A phenylalanine on a loop marked the site that this nanobody addressed on fructose-6-phosphate aldolase from Bacteroidota. Nearby strands offered an arginine and a patch of hydrophobic side chains. Every structure and every verdict on binding described here came from computation, and none was measured.

Target sequence: MYLIKVKGVAKIPDYVQLRDDSFTLLAYFRVDRPDKSLEKIGLGDKLSYIMAIVRDLPFGQIKKIEL

Starting nanobody: QVQLVESGGALVQPGGSLRLSCAASGFTDRLYALRWYRQAPGKEREWVAGMLIPSGLTSYEDSVKGRFTISRDDARNTVYLQMNSLKPEDTAVYYCNVDSYNGYWGQGTQVTVSS

Co-folded model of the target and the binder:
């Protein structure tokens, strides 16, 4: 899986894209509101792990993760 | 409205090469994936290759690795699929797709690999 942190512009907040190995968009969520999107795809129990990575990830950077 | 037009499909011999094009318009996202799929008669559509834009990171389905290469031409808003060492099992209608909230499919382009 890939995490991509995207800086917001204008009225769009900063957000994260979560994609599988084929680049299918599995979820995207605001950096400050991750809960619902991760729960919707069955990753609610990975919330702390994902957000620890997102916290340290620079905007525009891509991080491959294993879940 | 996003529009996708595939082109470049042809009849080629086994071992031949072909370059497909995907012209995209109406797309405003700053970060997205462009993906190639194919569908053979009587089979489900399957993912072939993808590129994250603008980073250029690519990913390929195992059976095409080393034979297919995805590339882009930012000046023409076009993404290419270079297909080398073509095999009869590569015969399919090829589609490009960009992720958006609704998903869009073009008409596809027929690739036929036959001796």
């Amino acid at each position: 899986m890939y995490l991509i942190k995207v800086k917001g512009v204008a009225k769009i907040p900063d957000y994260v894209q979560l994609r599988d190995d084929s680049f299918t968009l599995l979820a995207y969520f605001r950096v400050d509101r991750p809960d619902k999107s991760l729960e919707k795809i069955g990753l609610g129990d990975k919330l702390s792990y994902i957000m620890a990575i997102v916290r340290d990830l620079p905007f525009g950077q891509i991080k491959k993760i294993e879940l | 409205q996003v529009q996708l037009v595939e082109s470049g499909g042809a009849l080629v011999q086994p071992g031949g090469s072909l370059r497909l094009s995907c012209a995209a318009s109406g797309f405003t996202d700053r970060l997205y994936a462009l993906r190639w799929y194919r569908q053979a008669p009587g089979k489900e559509r399957e993912w072939v290759a993808g590129m994250l834009i603008p980073s250029g990171l690519t990913s390929y389905e195992d059976s095409v690795k080393g034979r297919f290469t995805i590339s882009r031409d930012d000046a023409r808003n076009t993404v290419y699929l270079q297909m080398n060492s073509l095999k009869p099992e590569d015969t399919a209608v090829y589609y490009c797709n960009v992720d958006s909230y609704n998903g869009y499919w073009g008409q596809g382009t027929q690739v036929t690999v036959s001796s």

Residues are numbered sequentially along each chain, without an antibody numbering scheme. The phenylalanine, target Phe23, lay against Leu52, Leu57 and Ser59 of the binder's CDR2. In CDR3, Asp99 formed a salt bridge with target Arg19, while in CDR1, Leu31 rested on target Ile4, and Arg30 and Arg35 supplied hydrogen bonds. Each round began from the best design so far, called the template.

## Round 1: Positions 30, 50 and 55

The Arg30→Glu/Gly50→Met/Ser55→Asp mutation compromised predicted affinity for the target. Binder Arg30 had hydrogen-bonded to the backbone of target Lys7 and leaned on Val9, while Gly50 and Ser55 had grazed target Phe23 and Ile62, respectively. The variant could not be placed reliably, and no single substitution could be blamed.

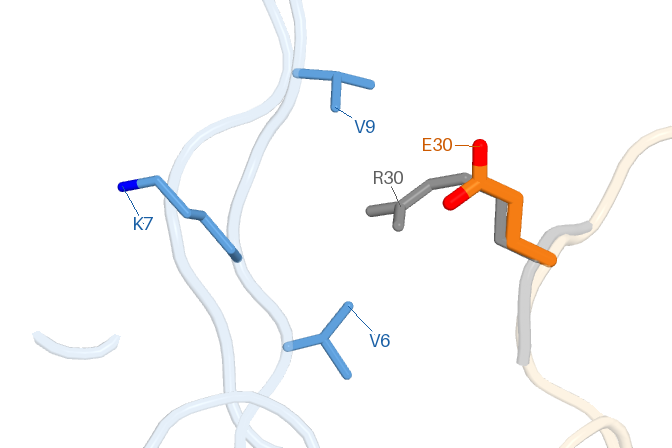
Arg30→Glu is overlaid on the template's pose near target Val6, Lys7 and Val9, with the old side chain gray, the new one orange and target residues blue. Throughout, dashed lines are the polar contacts of just the one model drawn; the discussion ignores those that don't recur across predictions.

## Round 2: Position 57

Leu57→Trp seemed to diminish modelled affinity. The leucine had nestled against target Tyr2, Phe23 and Ile62, whereas tryptophan gave no dependable binding geometry. Its double ring may have been too large for this hydrophobic corner.

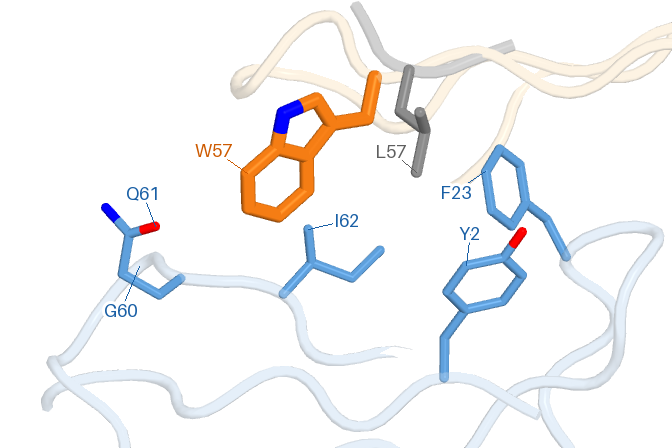
Leu57→Trp is shown with target Tyr2, Phe23, Gly60, Gln61 and Ile62.

## Round 3: Position 101

Adding Tyr101→Met to the binder was expected to make binding no different. Neither side chain kept a steady hold on the target from this CDR3 position, and the template was retained.

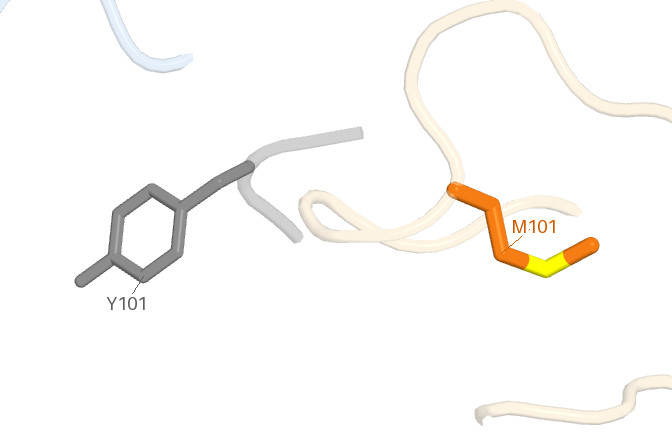
Tyr101→Met is shown with the template overlaid on the new pose and no target residue near enough to draw.

## Round 4: Positions 30, 57 and 99

When introduced into this binder, Arg30→Thr/Leu57→Thr/Asp99→Ile impaired predicted binding. The substitutions removed the side chain bonded to target Lys7, shortened the one against Phe23 and took away the charge paired with Arg19. Any of these could have mattered, and the variant's placement was too uncertain to tell.

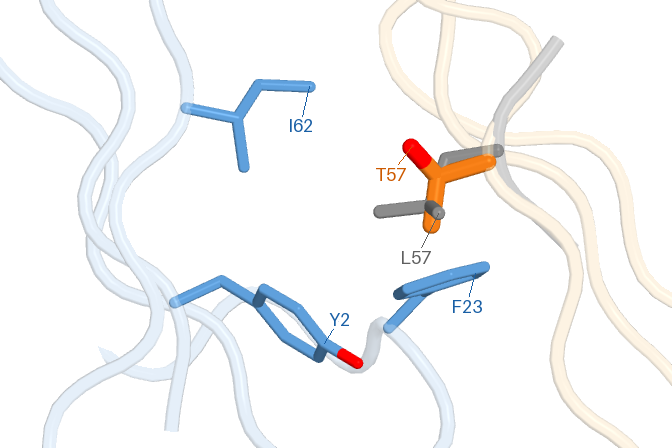
Leu57→Thr is overlaid on the template's pose beside target Tyr2, Phe23 and Ile62.

## Round 5: Position 50

The Gly50→Asn mutation lowered computed affinity. This CDR2 glycine had only brushed target Phe23, yet its replacement left no convincing complex. The absence of a side chain probably gave the target's loop room to approach.

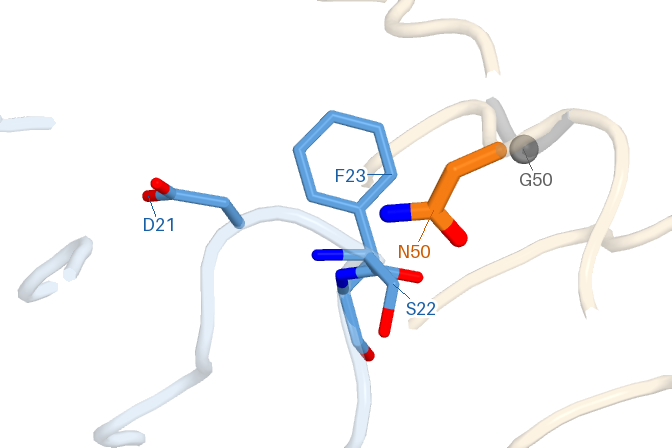
Gly50→Asn is overlaid on the template's pose beside target Asp21, Ser22 and Phe23.

## Round 6: Positions 31, 55 and 100

Leu31→Tyr/Ser55→Phe/Ser100→Gly appeared to enhance predicted affinity, and the variant became the template. Where leucine had rested on target Ile4, Tyr31 also reached Val6 and Gly60, and its backbone hydrogen-bonded to Gln17. Where serine had skimmed target Ile62, Phe55 covered Ile4, Gly60, Gln61 and Ile62. Position 100 made no lasting contact in either form.

Elsewhere, binder Ala33 settled onto target Phe23, and binder Leu57 left target Ile62. Broad aromatic rings lying over the strands plausibly explained the gain, although none of the substitutions was tested alone.

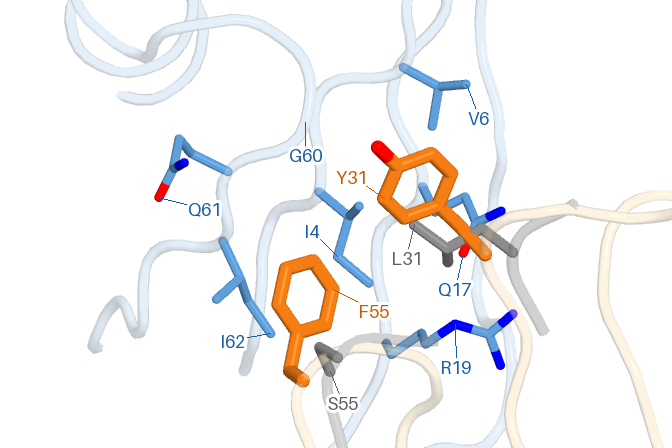
Leu31→Tyr/Ser55→Phe is shown with target Ile4, Val6, Gln17, Arg19 and Gly60 through Ile62.

## Round 7: Positions 35, 57 and 101

Adding Arg35→Ser/Leu57→Phe/Tyr101→Lys was expected to leave binding about the same, and the set was not kept. Phe57 extended the leucine's contact with target Tyr2 to Phe23 and Ile62. Position 35 met the target's loop only lightly before and after, and Lys101 just reached target Thr24. However, binder Tyr31 slipped off target Ile4 and Gly60, and binder Phe55 off target Gln61, so gains and losses may have cancelled.

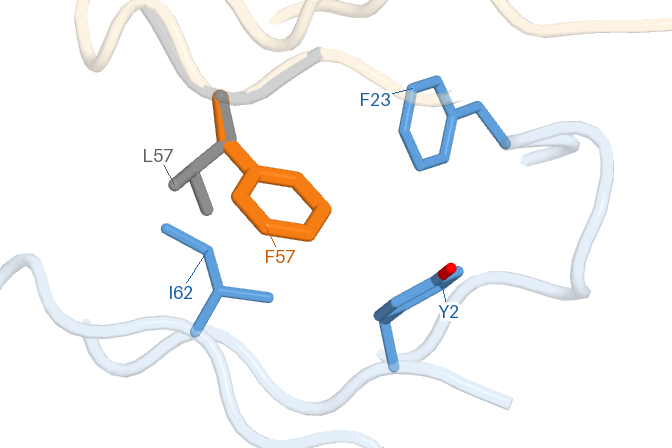
Leu57→Phe is shown beside target Tyr2, Phe23 and Ile62, with the template overlaid on the new pose.

## Round 8: Position 103

When introduced into CDR3, Gly103→Glu improved predicted binding and was carried forward. Neither residue engaged the target steadily, so the contacts did not explain the gain. An effect on loop flexibility or overall charge remained possible.

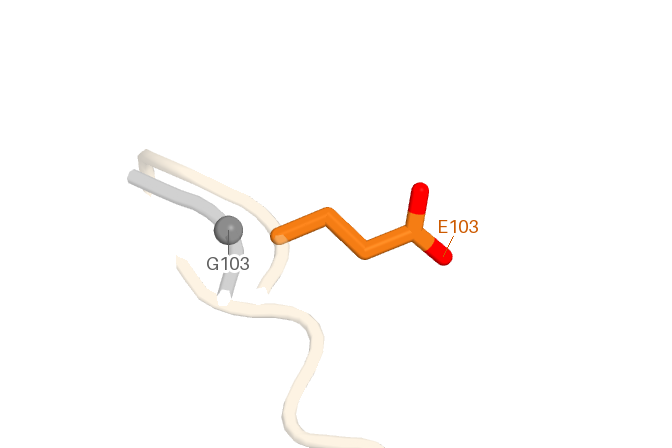
Gly103→Glu is shown with no target residue close enough to draw.

## Round 9: Position 32

The Tyr32→Gly mutation compromised modelled affinity. The CDR1 tyrosine had merely grazed target Arg19, and glycine lay just within reach of Gln17 and Arg19. Yet binder Leu52 lost its packing against target Arg19, and binder Asp99 its hydrogen bond to the backbone of target Leu25. The ring may therefore have braced neighbouring parts of the interface.

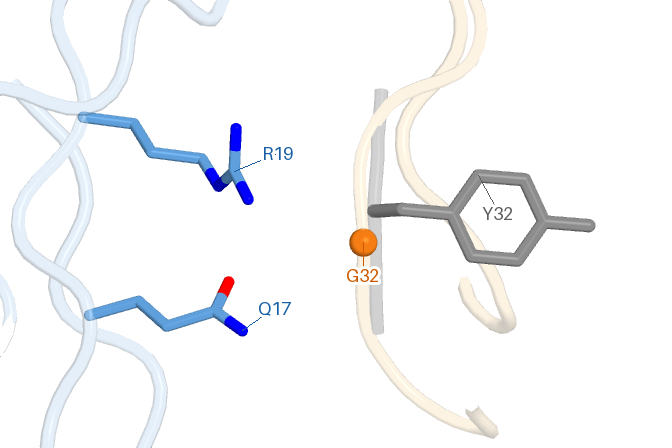
Tyr32→Gly is shown with target Gln17 and Arg19.

## Round 10: Positions 31, 52 and 55

Tyr31→Met/Leu52→Trp/Phe55→Tyr seemed to diminish predicted affinity severely. Binder Tyr31 and Phe55 had covered the strands around target Ile4, and Leu52 had sat against target Arg19 and Phe23. No trustworthy arrangement survived their joint replacement. Crowding by tryptophan, loss of the ring at 31 or an awkward hydroxyl at 55 could each have contributed.

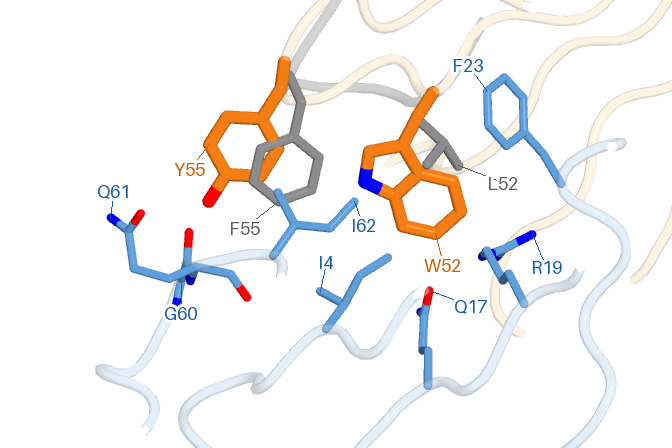
Leu52→Trp/Phe55→Tyr is overlaid on the template's pose among target residues including Ile4, Arg19, Phe23 and Ile62.

## Round 11: Position 101

Adding Tyr101→Ile was expected to make binding tighter, and it entered the template. By this stage the tyrosine lay against target Tyr28, and isoleucine kept the same partner. A compact, branched side chain may have fitted that ring better. Hydrophobicity alone was a doubtful explanation, since methionine had made no difference in an earlier template.

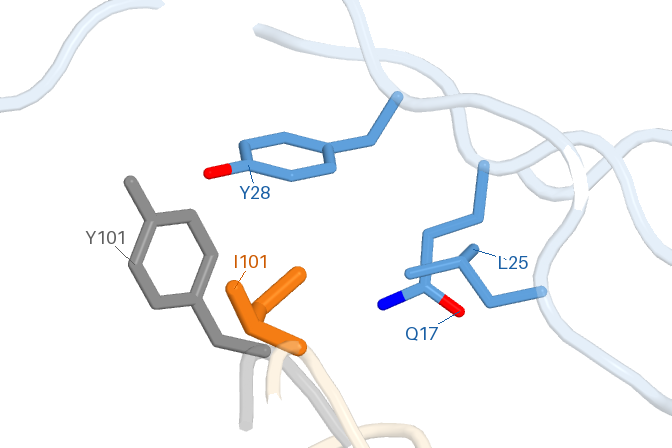
Tyr101→Ile is shown with target Gln17, Leu25 and Tyr28.

## Round 12: Positions 30, 99 and 102

When introduced together, Arg30→Ile/Asp99→Asn/Asn102→Arg had no appreciable effect on computed binding and was set aside. Ile30 gave up the hydrogen bond to target Lys7, and position 102 remained unengaged. Asn99 replaced the salt bridge to target Arg19 with a hydrogen bond, preserving both its own backbone bond to Arg19 and the bond to the backbone of target Leu25. Binder Arg35 gained a bond to the backbone of target Ser22. In this combination, a neutral amide apparently served in place of the charge.

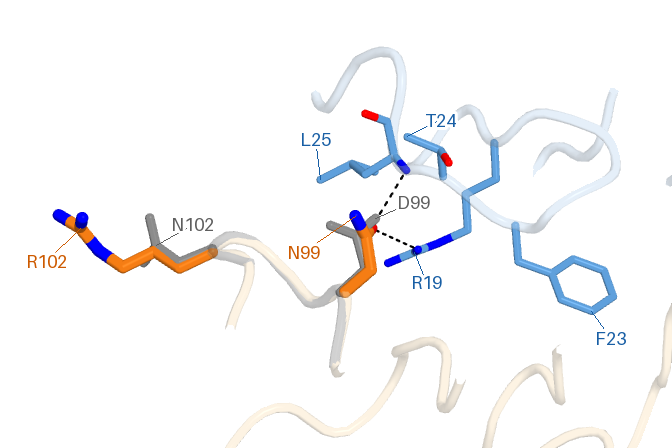
Asp99→Asn/Asn102→Arg is shown with target Arg19, Phe23, Thr24 and Leu25.

## Round 13: Position 100

The Gly100→Ala mutation spared predicted affinity. Both residues made only glancing contact with target Arg19 and Leu25, suggesting room for a methyl group but no reward for it. Glycine stayed in the template.

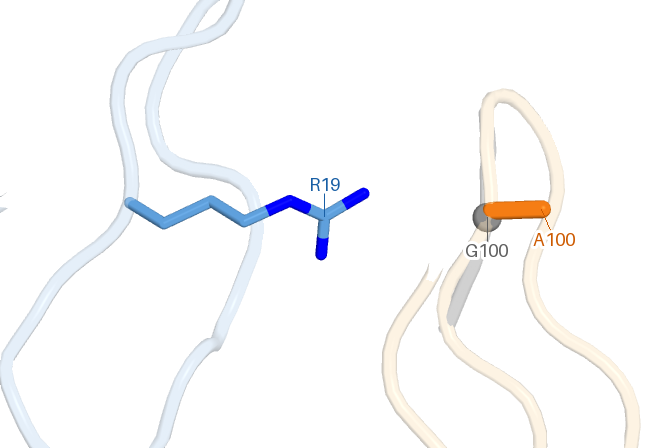
Gly100→Ala is shown with target Arg19.

## Round 14: Position 31

Tyr31→His seemed to reduce computed affinity. Histidine kept the contact with target Val6 and the backbone hydrogen bond to Gln17, but no longer covered Ile4. Binder Arg30, Leu52 and Ser59 also lost interactions with target Lys7, Arg19 and Asp21, respectively, although binder Arg35 gained a bond to target Ser22. The smaller, more polar ring probably suited the hydrophobic strand less well.

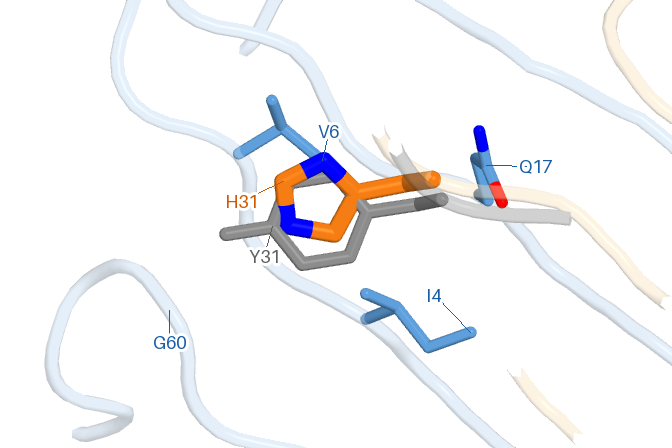
Tyr31→His is shown with target Ile4, Val6, Gln17 and Gly60.

## Round 15: Positions 30, 55 and 57

Adding Arg30→Ile/Phe55→His/Leu57→Val was predicted to make binding weaker. Ile30 again forfeited the bond to target Lys7. His55 stayed on target Ile4 and Ile62 and hydrogen-bonded to the Gly60 backbone, but covered less of that strand. Val57 exchanged target Tyr2 and Phe23 for Ile62, while binder Leu52 traded target Ile4 and Arg19 for Tyr2. Because Ile30 had been tolerated in round 12, suspicion fell on the smaller CDR2 side chains, though neither was isolated.

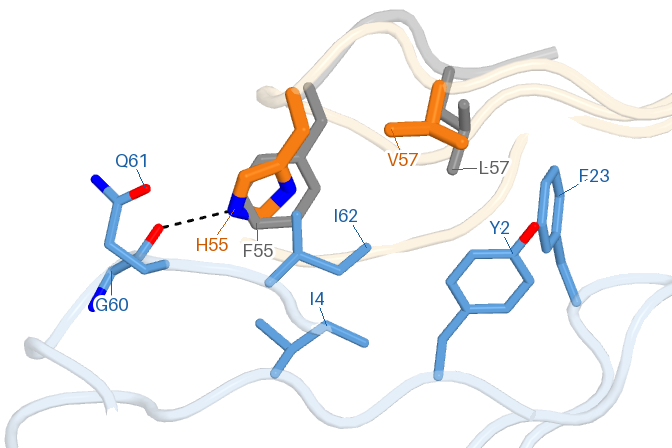
Phe55→His/Leu57→Val is shown with target Tyr2, Ile4, Phe23 and Gly60 through Ile62.

## Round 16: Positions 51, 52 and 100

When introduced into this binder, Met51→Ile/Leu52→Met/Gly100→Glu impaired modelled binding. Met52 held on to target Arg19 and Phe23 but swapped Ile4 for Ile62, while positions 51 and 100 remained at the margin of contact. New hydrogen bonds joined binder Asp29 to target Tyr15 and binder Arg35 to the backbone of target Ser22. These evidently did not compensate, perhaps because flexible methionine fitted less snugly or glutamate was poorly accommodated.

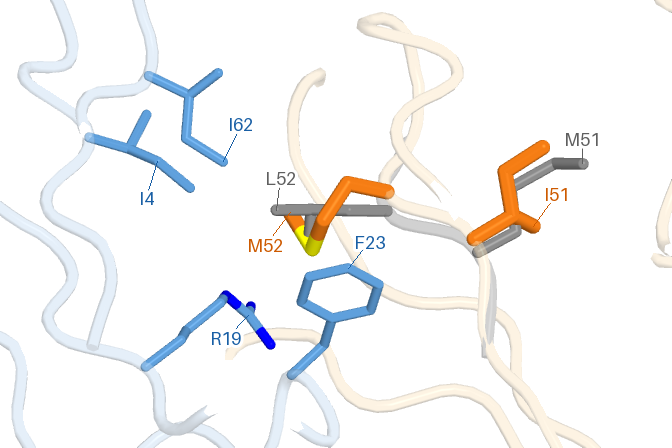
Met51→Ile/Leu52→Met is shown with target Ile4, Arg19, Phe23 and Ile62.

## Round 17: Position 52

The Leu52→Tyr mutation compromised predicted affinity. Tyrosine retained the leucine's packing with target Ile4, Arg19 and Phe23, added Ile62, and hydrogen-bonded to Gln17 and Arg19. The backbone of binder Gly100 also gained a bond to target Arg19. These richer contacts did not account for the decline, which may have reflected crowding or the cost of burying polar groups.

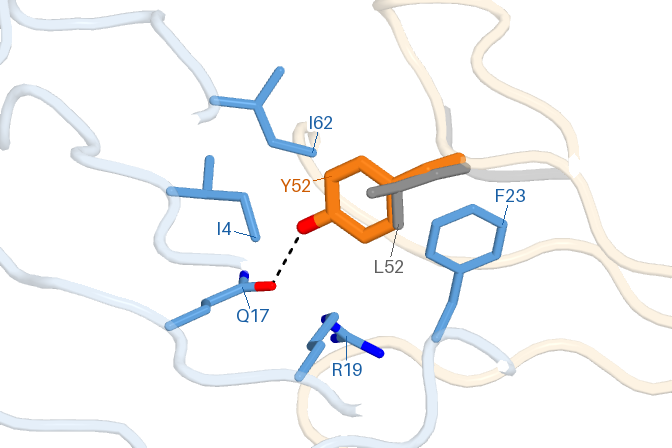
Leu52→Tyr is shown with target Ile4, Gln17, Arg19, Phe23 and Ile62.

## Round 18: Position 35

Arg35→Gln appeared to diminish computed affinity sharply. In this template the arginine both lay against target Thr24 and hydrogen-bonded to it, and with glutamine the binder found no reliable position. Lost reach or charge might have been responsible. Serine had been tolerated alongside other substitutions in round 7, however, so any need for arginine probably depended on its surroundings.

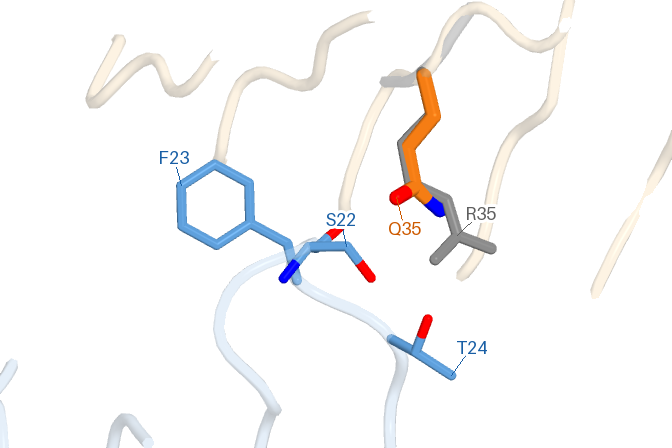
Arg35→Gln is overlaid on the template's pose beside target Ser22, Phe23 and Thr24.

## The design and its site

The best design was the template established in round 11. It carried Leu31→Tyr/Ser55→Phe/Ser100→Gly/Tyr101→Ile/Gly103→Glu and was predicted to bind far better than the starting nanobody, with a confidently modelled interface.

Final nanobody: QVQLVESGGALVQPGGSLRLSCAASGFTDRYYALRWYRQAPGKEREWVAGMLIPFGLTSYEDSVKGRFTISRDDARNTVYLQMNSLKPEDTAVYYCNVDGINEYWGQGTQVTVSS

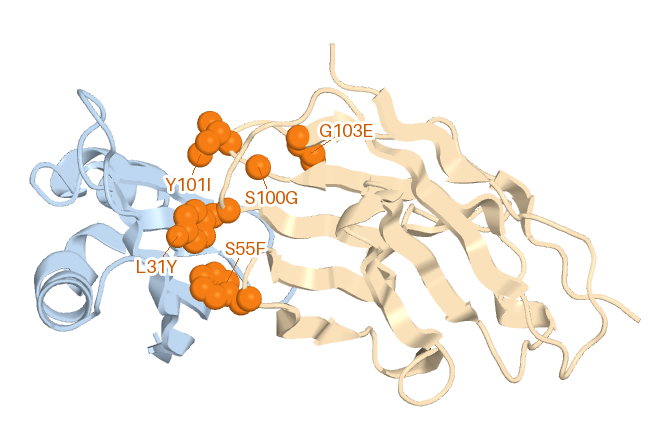
The whole final complex is shown with the target pale blue, the binder pale orange and the side chains that differ from the start as orange spheres.

The predictions favored broad aromatic rings over the target's strands, with binder Tyr31 on target Ile4 and Val6, and binder Phe55 on target Ile4 and Gly60 through Ile62. Around target Phe23 they favored more modest binder residues: Ala33, Gly50, Ser59 and leucines at 52 and 57, although phenylalanine at 57 was tolerated in one combination. Binder Trp47 and Arg35 met the same loop at target Ser22 and Thr24.

In CDR3, the favored arrangement placed a hydrogen-bond acceptor at 99 facing target Arg19, a small residue at 100, isoleucine at 101 against target Tyr28 and, for unexplained reasons, glutamate at 103.

The predictions argued against asparagine at binder position 50, tyrosine at 52, tryptophan at 57, histidine at 31, glycine at 32 and glutamine at 35. Overall, they favored well-sized hydrophobic side chains on the strands and room for the Phe23 loop, while extra hydrogen bonds alone gave no assurance of tighter modelled binding.